Stepwise mutation of a nanobody against a Nocardioides AMIN-like protein

The target is an AMIN-like domain-containing (lipo)protein from Nocardioides, and the sequence used may be a single domain of it. The site spans several strands and adjoining loops, where aromatic and valine side chains lie among acidic ones.

Target sequence: MLVDVEVAEAEGFDRIVLEFSGRGTPGWVVNYVDEAVLDGSGEVVSLGGAAVLDIYASGTTWPAPNYYRGPSQFTPVNGGDVTDVYVGGTFEGYTQVLAGIDDEPVPFRVYALTAPSRLVIDVARRNAD

Starting nanobody (VHH) sequence: QVQLVESGGGSAQPGGSLRLSCAVSGSTGPINRAGWFRQAPGKQRELVARIFVELDTPNYADSVKGRFTISRDNGWNTVYLQSNSLKPEDSAVYYCNVYIYNEAKGPLKRYWGQGTQVTVSS

Predicted starting complex, target first:
Amino acid sequence: MLVDVEVAEAEGFDRIVLEFSGRGTPGWVVNYVDEAVLDGSGEVVSLGGAAVLDIYASGTTWPAPNYYRGPSQFTPVNGGDVTDVYVGGTFEGYTQVLAGIDDEPVPFRVYALTAPSRLVIDVARRNAD
Amino acid sequence: QVQLVESGGGSAQPGGSLRLSCAVSGSTGPINRAGWFRQAPGKQRELVARIFVELDTPNYADSVKGRFTISRDNGWNTVYLQSNSLKPEDSAVYYCNVYIYNEAKGPLKRYWGQGTQVTVSS
Repeated sequence: MLVDVEVAEAEGFDRIVLEFSGRGTPGWVVNYVDEAVLDGSGEVVSLGGAAVLDIYASGTTWPAPNYYRGPSQFTPVNGGDVTDVYVGGTFEGYTQVLAGIDDEPVPFRVYALTAPSRLVIDVARRNAD
Repeated sequence: QVQLVESGGGSAQPGGSLRLSCAVSGSTGPINRAGWFRQAPGKQRELVARIFVELDTPNYADSVKGRFTISRDNGWNTVYLQSNSLKPEDSAVYYCNVYIYNEAKGPLKRYWGQGTQVTVSS
């Protein structure tokens, strides 16, 4: 179950972290897409930034009392080139998060951690401004 | 030019079955994911079933879980939705959709079929 979404600048990249309750590591599918599309309805949503990163975490559990209670859409305070985030929700063990990147598609890296269960997406930062 | 053609829709009695097919042609790269949506008159379109090619694990809406099965052929040239134990509430236009890797190494592109009508008599 999704518990938290955080975005933070790091040296040379911007880090998106999805934290989950439970044990193990989530599976994942992460791609740039040409439109920000909600998984459940197929509806296109407005997302800031020039590129759209579509993040799915698999093996996530059903909603429970500690399910993510933050805003559906927010601008990360300290997000670097990650300029907008849309938390799409959970559908059948998959959790969708869309991220707007303030640049053309740049390389990213994905890995999962335990204790707590997390999916990490590190998005390269093209330039220091 | 990518084309998705749905077939297998039609009329059924309650408790009956239909097998929907989505033929994918003209793709310029591998499929990343495939799914089925439906829309009944006056309702919002909803995801019914989805499968990510890389994970090969299907997902279902609660309303169809245990009754519907998404599948595909080995080459992902056809995506299926086996729809069993049909109810009047399943009446809708069913659309398949796929995301395909762009041959220009750009973002994934999303494609829809034209839809196929499923009608379950009350």

All structures and binding outcomes described here are computational predictions, and none comes from an assay. Residues are numbered sequentially along each chain, without an antibody numbering scheme.

The starting binder meets the target with its three complementarity-determining regions (CDRs) and part of its framework. Each step mutates the best design so far, called the reference, and is compared with it. The starting design is the first reference.

Step 1 changes leucine 108 to glycine in CDR3 and is computed to be strongly unfavorable. Leu108 rests against target Asn31 and Val33 while its backbone hydrogen-bonds to the backbone of target Tyr32 and Asp34. Glycine preserves the backbone pairing but loses the packing, and hydrogen bonds from binder Asn32 and Arg110 also disappear. A side chain here probably helps both to cover the target surface and to restrain the loop. Leucine stays.

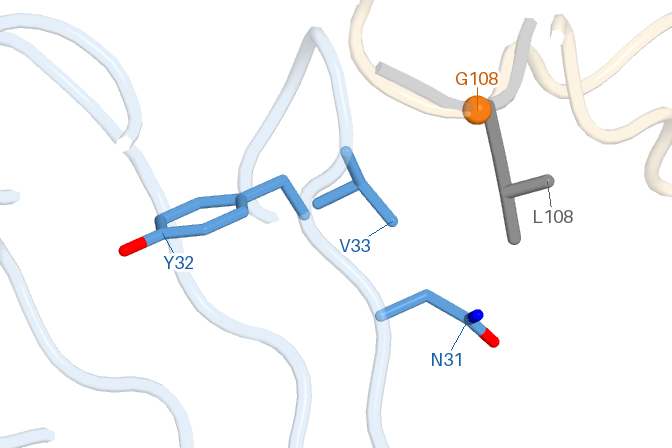
Leucine 108 to glycine beside target Asn31, Tyr32 and Val33, with the old side chain in gray, the new residue in orange and target residues in blue. Only one of the repeated predictions is pictured each time, with dashes for its possible hydrogen bonds; some don't hold up in repeat predictions, and the text doesn't count them.

Step 2 combines asparagine 32 to aspartate in CDR1 with arginine 110 to lysine in CDR3. The pair is computed to be unfavorable and is dropped. Binder Asn32 hydrogen-bonds to target Asn31, which aspartate only grazes. Lysine still lies against target Val37, but exchanges arginine's hydrogen bond to the target Gly42 backbone for a salt bridge with target Glu35. Adding a carboxylate near an acidic surface may be costly, although either mutation could be responsible.

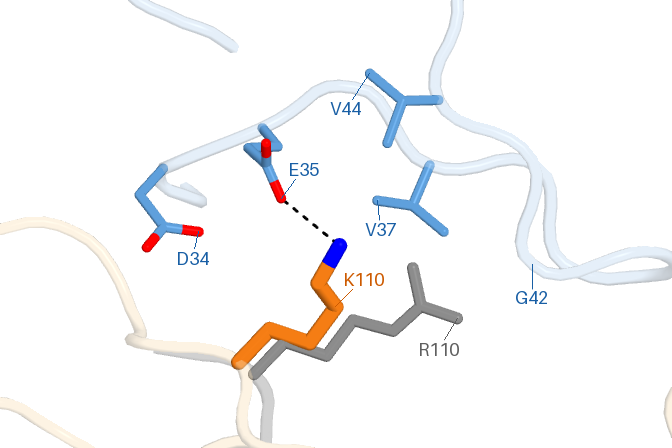
Arginine 110 to lysine, with target Glu35, Val37 and Gly42.

In step 3, phenylalanine 52 to tyrosine in CDR2, together with arginine 110 to glycine, is computed to be unfavorable. Phe52 sits in a hydrophobic patch formed by target Val29, Tyr56 and Tyr94. Tyrosine gains a hydrogen bond to target Asp39 but gives up Tyr94. Gly110 makes a backbone hydrogen bond to target Asp34 and loses the contacts with target Val37 and Gly42. Lost packing at either position may outweigh the new polar bonds, and neither mutation is kept.

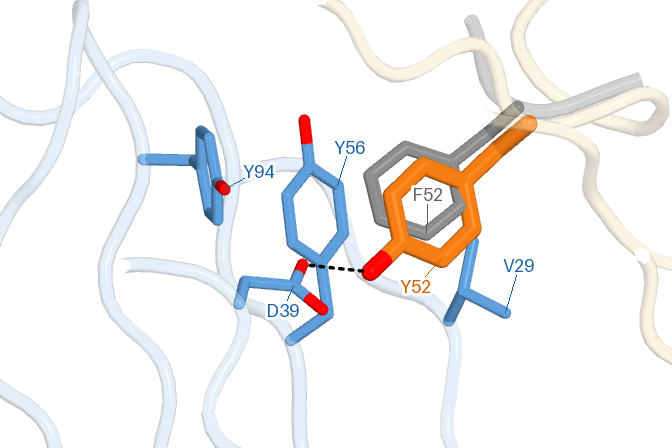
Phenylalanine 52 to tyrosine, with target Val29, Asp39, Tyr56 and Tyr94.

Step 4 introduces arginine 33 to glutamate in CDR1 and threonine 57 to serine in CDR2, with a computed effect that is strongly unfavorable. Arg33 forms a salt bridge with target Asp54 and both packs against and hydrogen-bonds to target Tyr56. Glutamate holds no lasting contact and would be expected to repel the aspartate. Thr57 has only a glancing contact with target Tyr94 to lose, so the charge reversal is the likelier cause, though it is not tested alone. The reference stands.

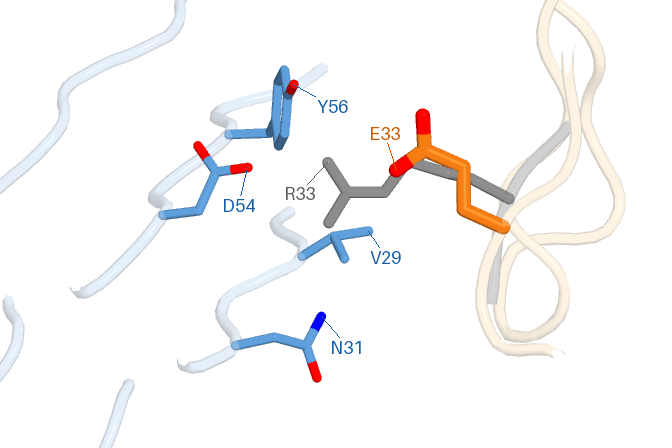
Arginine 33 to glutamate, with target Asn31, Asp54 and Tyr56.

Step 5, leucine 108 to tyrosine, is computed to be neutral, and leucine is retained. The ring keeps the packing against target Asn31 and loses that against target Val33, while the backbone pairing persists. Set beside the glycine result, this suggests that the position needs a side chain but allows some latitude in its shape.

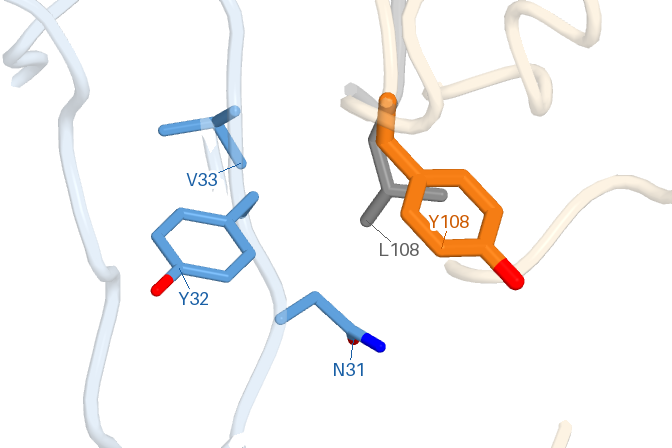
Leucine 108 to tyrosine, with target Asn31, Tyr32 and Val33.

Step 6 makes two CDR2 mutations, arginine 50 to lysine and leucine 55 to phenylalanine, which together are computed to be unfavorable. Lysine preserves the salt bridge to target Asp39. Leu55 touches target Val29 and Tyr94, whereas phenylalanine leaves Tyr94 and lies along target Gly27, Trp28 and Val29. These contacts do not clearly explain the decline or assign it to one mutation. Both are discarded.

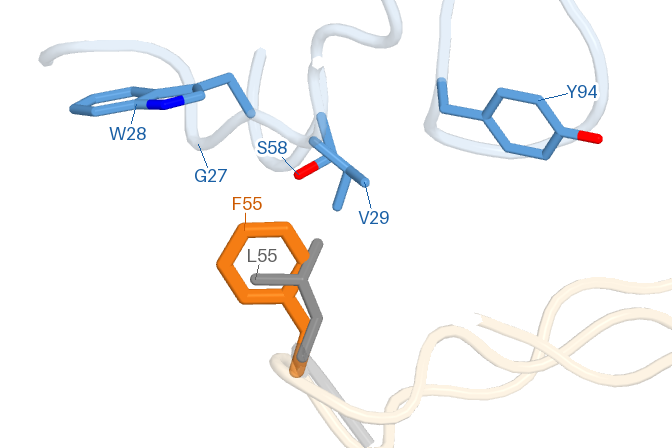
Leucine 55 to phenylalanine, with target Gly27, Trp28, Val29 and Tyr94.

Step 7 changes tyrosine 99 to asparagine in CDR3. This is computed to be unfavorable, so tyrosine remains. Its ring lies against target Val33, while the shorter, polar asparagine finds no stable partner on the target. Binder Arg110 also loses its hydrogen bond to the target Gly42 backbone. The ring probably supplies a nonpolar face that suits the valine.

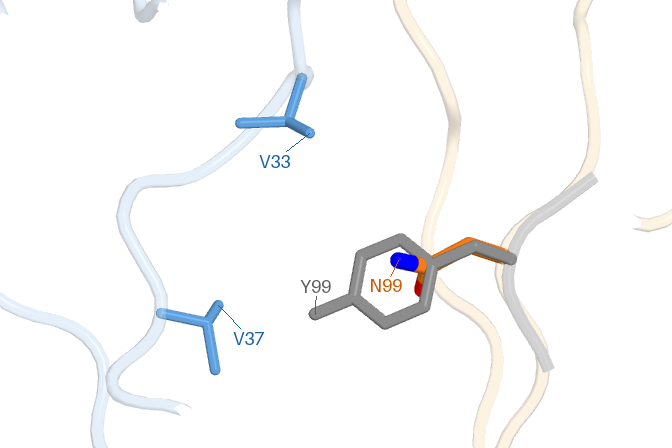
Tyrosine 99 to asparagine, with target Val33 and Val37.

Step 8 pairs leucine 55 to tryptophan with proline 107 to histidine in CDR3. The combination is computed to be favorable and becomes the reference. Tryptophan keeps leucine's contacts with target Val29 and Tyr94 and extends to target Gly27, Trp28 and Ser58. Histidine retains proline's packing against target Tyr32 and Val33 and adds target Asp34. Elsewhere, binder Asn59 gains a hydrogen bond to target Tyr94, and binder Asn32 loses its bond to target Asn31. Broader packing may account for the gain, but the share of each mutation is unknown.

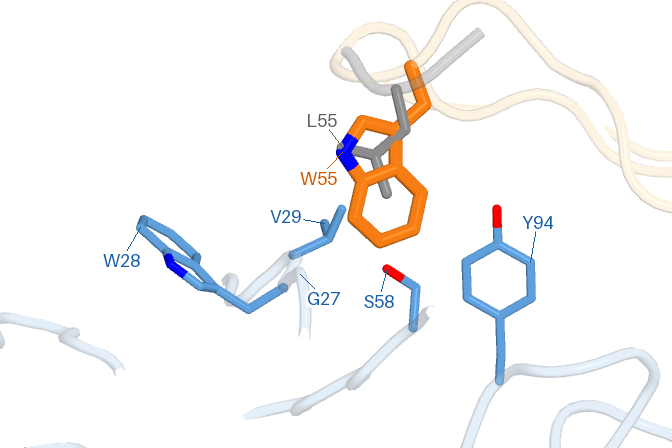
Leucine 55 to tryptophan, with target Gly27, Trp28, Val29, Ser58 and Tyr94.

In step 9, glycine 106 to tryptophan and histidine 107 to glutamine, both in CDR3, are computed to make little difference. Gly106 scarcely reaches the target, whereas tryptophan spreads over the target's Pro105, Val106 and Pro107. Glutamine touches the same residues as histidine, and contacts around CDR2 are both gained and lost. Covering more surface at this edge brings no evident net benefit, and the reference is unchanged.

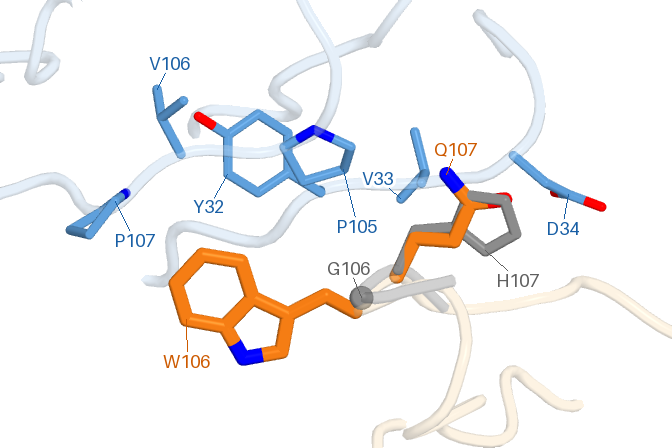
Glycine 106 to tryptophan and histidine 107 to glutamine, with target Tyr32 to Asp34 and Pro105 to Pro107.

Step 10, tryptophan 55 to isoleucine, is computed to be favorable, and Ile55 is carried forward alongside His107. Of the broad patch that tryptophan covers, isoleucine touches only target Val29, and the hydrogen bond from binder Asn59 to target Tyr94 is lost. The contacts therefore do not explain the improvement. A compact, beta-branched side chain may suit the loop's conformation, and the indole's wider reach is evidently dispensable.

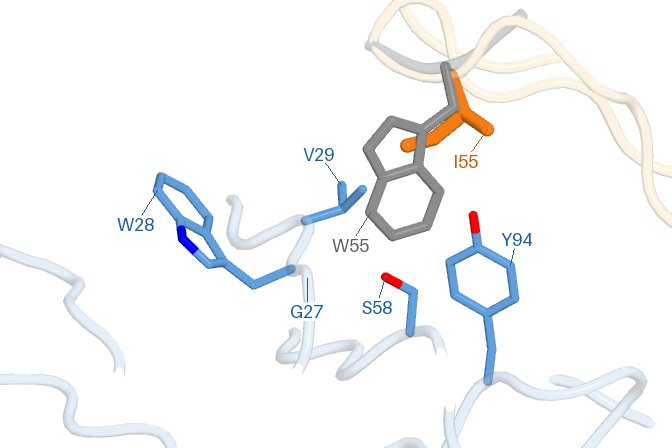
Tryptophan 55 to isoleucine, with target Gly27, Trp28, Val29, Ser58 and Tyr94.

Step 11 mutates histidine 107 to tyrosine, and the computed outcome is essentially unchanged. Both rings lie against target Tyr32, Val33 and Asp34, so the larger one finds no new partner. Histidine stays in the reference.

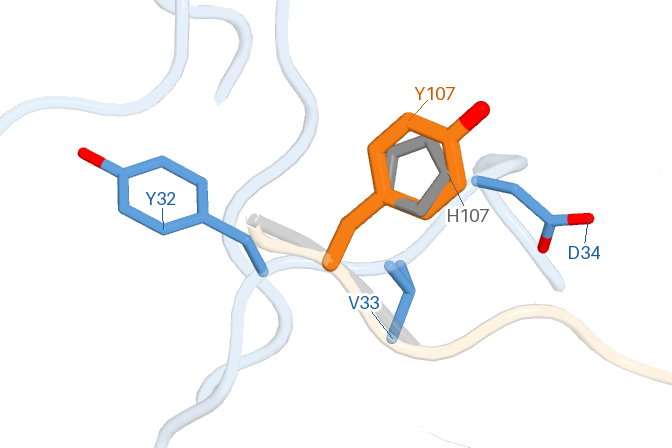
Histidine 107 to tyrosine, with target Tyr32, Val33 and Asp34.

Step 12 joins asparagine 32 to histidine with arginine 110 to leucine. The result is computed to be favorable, and both mutations enter the reference. Before the change, Arg110 has a salt bridge with target Glu35, hydrogen bonds with target Asp34 and Gly42, and packing against target Val37. Leucine keeps only the packing. His32 just brushes target Asn31, replacing an asparagine that by now has no stable contact, and binder Arg33 gains packing against target Tyr56. The polar contacts of Arg110 thus appear replaceable. Leucine may be a better match for the valine, although an indirect effect of the histidine is also possible.

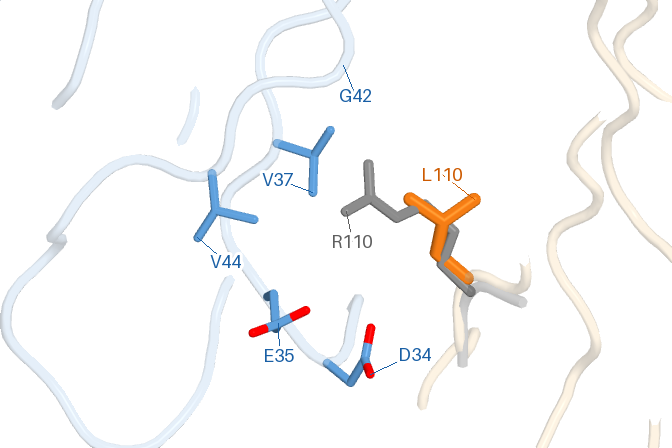
Arginine 110 to leucine, with target Asp34, Glu35, Val37 and Gly42.

In step 13, lysine 109 to isoleucine in CDR3 is computed to be neutral and is not adopted. Isoleucine still touches target Asp34 but cannot form lysine's salt bridge with it. That ion pair seems to contribute little, as is common where water competes for both charges.

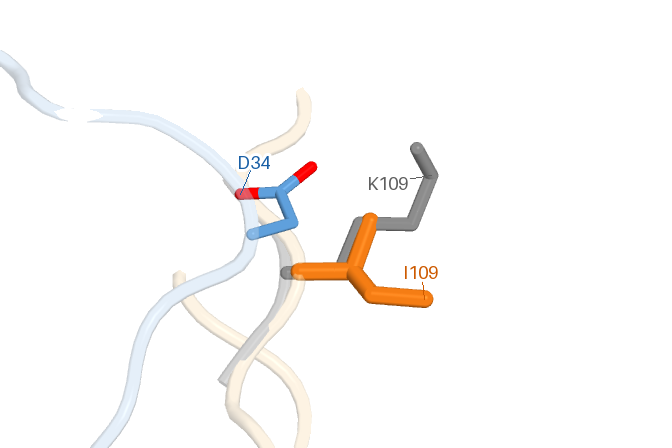
Lysine 109 to isoleucine, with target Asp34.

Step 14 changes arginine 50 to valine and asparagine 59 to tryptophan in CDR2, a combination computed to be unfavorable. In the reference, Arg50 pairs with target Asp39 and leans on target Phe91, and valine reaches neither. Tryptophan keeps asparagine's packing against target Phe91 and Tyr94 and hydrogen-bonds to the target Glu92 backbone. Meanwhile, binder Phe52 and Ala61 lose contact with target Tyr94 and Phe91, respectively. The missing salt bridge and crowding by the indole are both plausible causes. The pair is set aside.

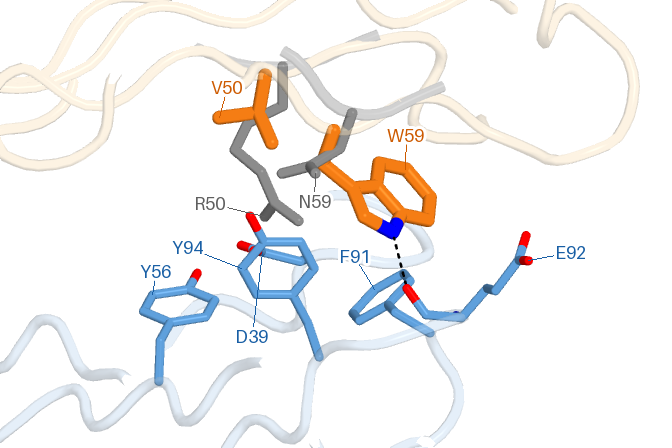
Arginine 50 to valine and asparagine 59 to tryptophan, with target Asp39, Phe91, Glu92 and Tyr94.

Step 15, histidine 107 to threonine with lysine 109 to arginine, is computed to be on a par with the reference, which is retained. Threonine still meets target Tyr32 and Val33, and it hydrogen-bonds to target Asp34. Arg109 touches that aspartate without a salt bridge, while binder Lys105 forms one instead. Binder Tyr99 loses its contact with target Val33. The gains and losses may cancel, since CDR3 appears to have several ways of engaging the aspartate.

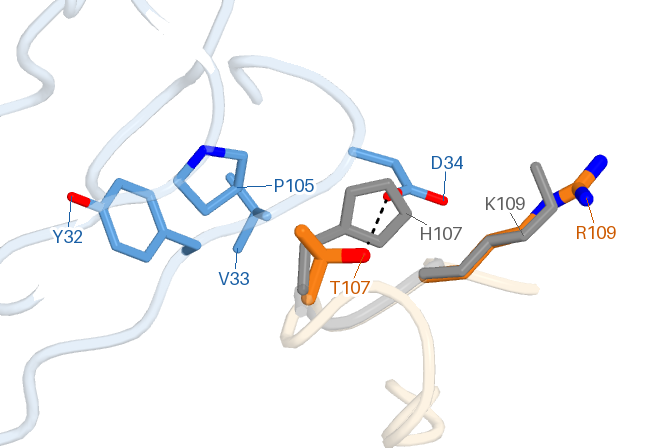
Histidine 107 to threonine and lysine 109 to arginine, with target Tyr32, Val33 and Asp34.

Step 16 combines tyrosine 99 to arginine with leucine 108 to methionine and is computed to be strongly unfavorable. Both new residues keep their predecessors' partners, including target Val33. The visible change lies in CDR1, where binder Arg33 leaves target Asp54 and Tyr56 and pairs with target Asp39. The added positive charge may displace it, although methionine could also contribute. As in step 4, a large decline accompanies the loss of the salt bridge to target Asp54. Neither mutation is kept.

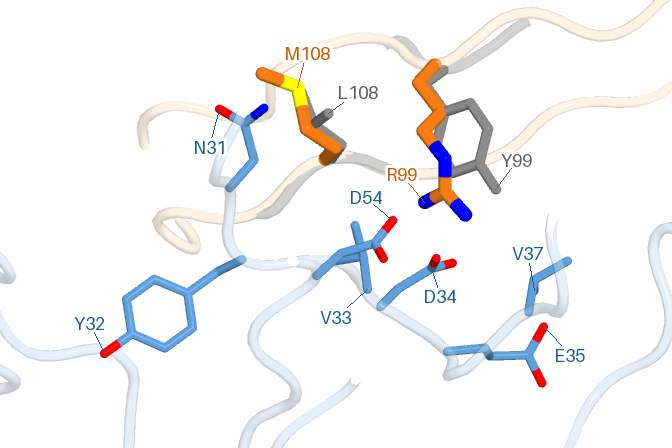
Tyrosine 99 to arginine and leucine 108 to methionine, with target Asn31, Val33 and Asp54.

The best design overall is the reference established in step 12, which is computed to be far more favorable than the start. It carries asparagine 32 to histidine, leucine 55 to isoleucine, proline 107 to histidine and arginine 110 to leucine, and its interface is predicted with confidence.

Final sequence: QVQLVESGGGSAQPGGSLRLSCAVSGSTGPIHRAGWFRQAPGKQRELVARIFVEIDTPNYADSVKGRFTISRDNGWNTVYLQSNSLKPEDSAVYYCNVYIYNEAKGHLKLYWGQGTQVTVSS

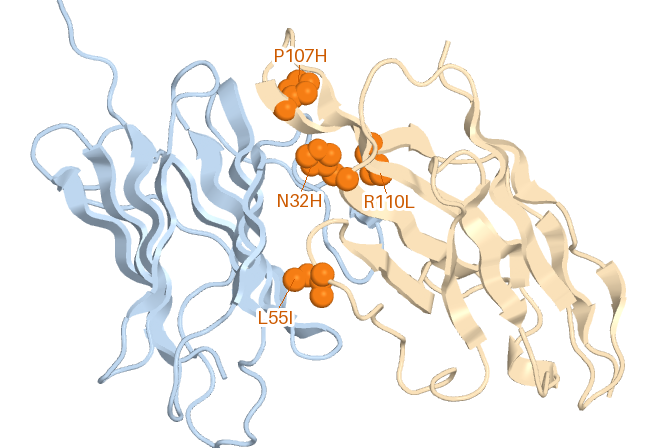
The final complex, with the target in pale blue, the binder in pale orange and the side chains that differ from the start as orange spheres.

For this target, the predictions favor a binder that places arginines against particular aspartates and surrounds them with nonpolar packing. Binder Arg33 meets target Asp54 and Tyr56, and binder Arg50 meets target Asp39 and Phe91. Aromatic rings suit binder position 52, against target Val29, Tyr56 and Tyr94, and position 99, against target Val33. The evidence for positions 33, 50 and 52 comes only from paired mutations. The framework also carries part of the modelled interface, though no step tests it: binder Phe37, Arg45 and Leu47 hold the target segment from Asp39 to Gly42, and binder Lys65 pairs with target Glu92.

In CDR3, the predictions favor a substantial side chain such as leucine or tyrosine at position 108, with its backbone paired to target Tyr32 and Asp34. Leucine at 110, introduced together with His32, suits target Val37, while positions 107 and 109 tolerate varied side chains. In CDR2, isoleucine is preferred to tryptophan at 55, beside target Val29. The predictions argue against glycine at 108, a short polar residue at 99, and changes that take binder Arg33 or Arg50 away from its aspartate, and they do not reliably reward extra bulk or salt bridges at the edge of the site.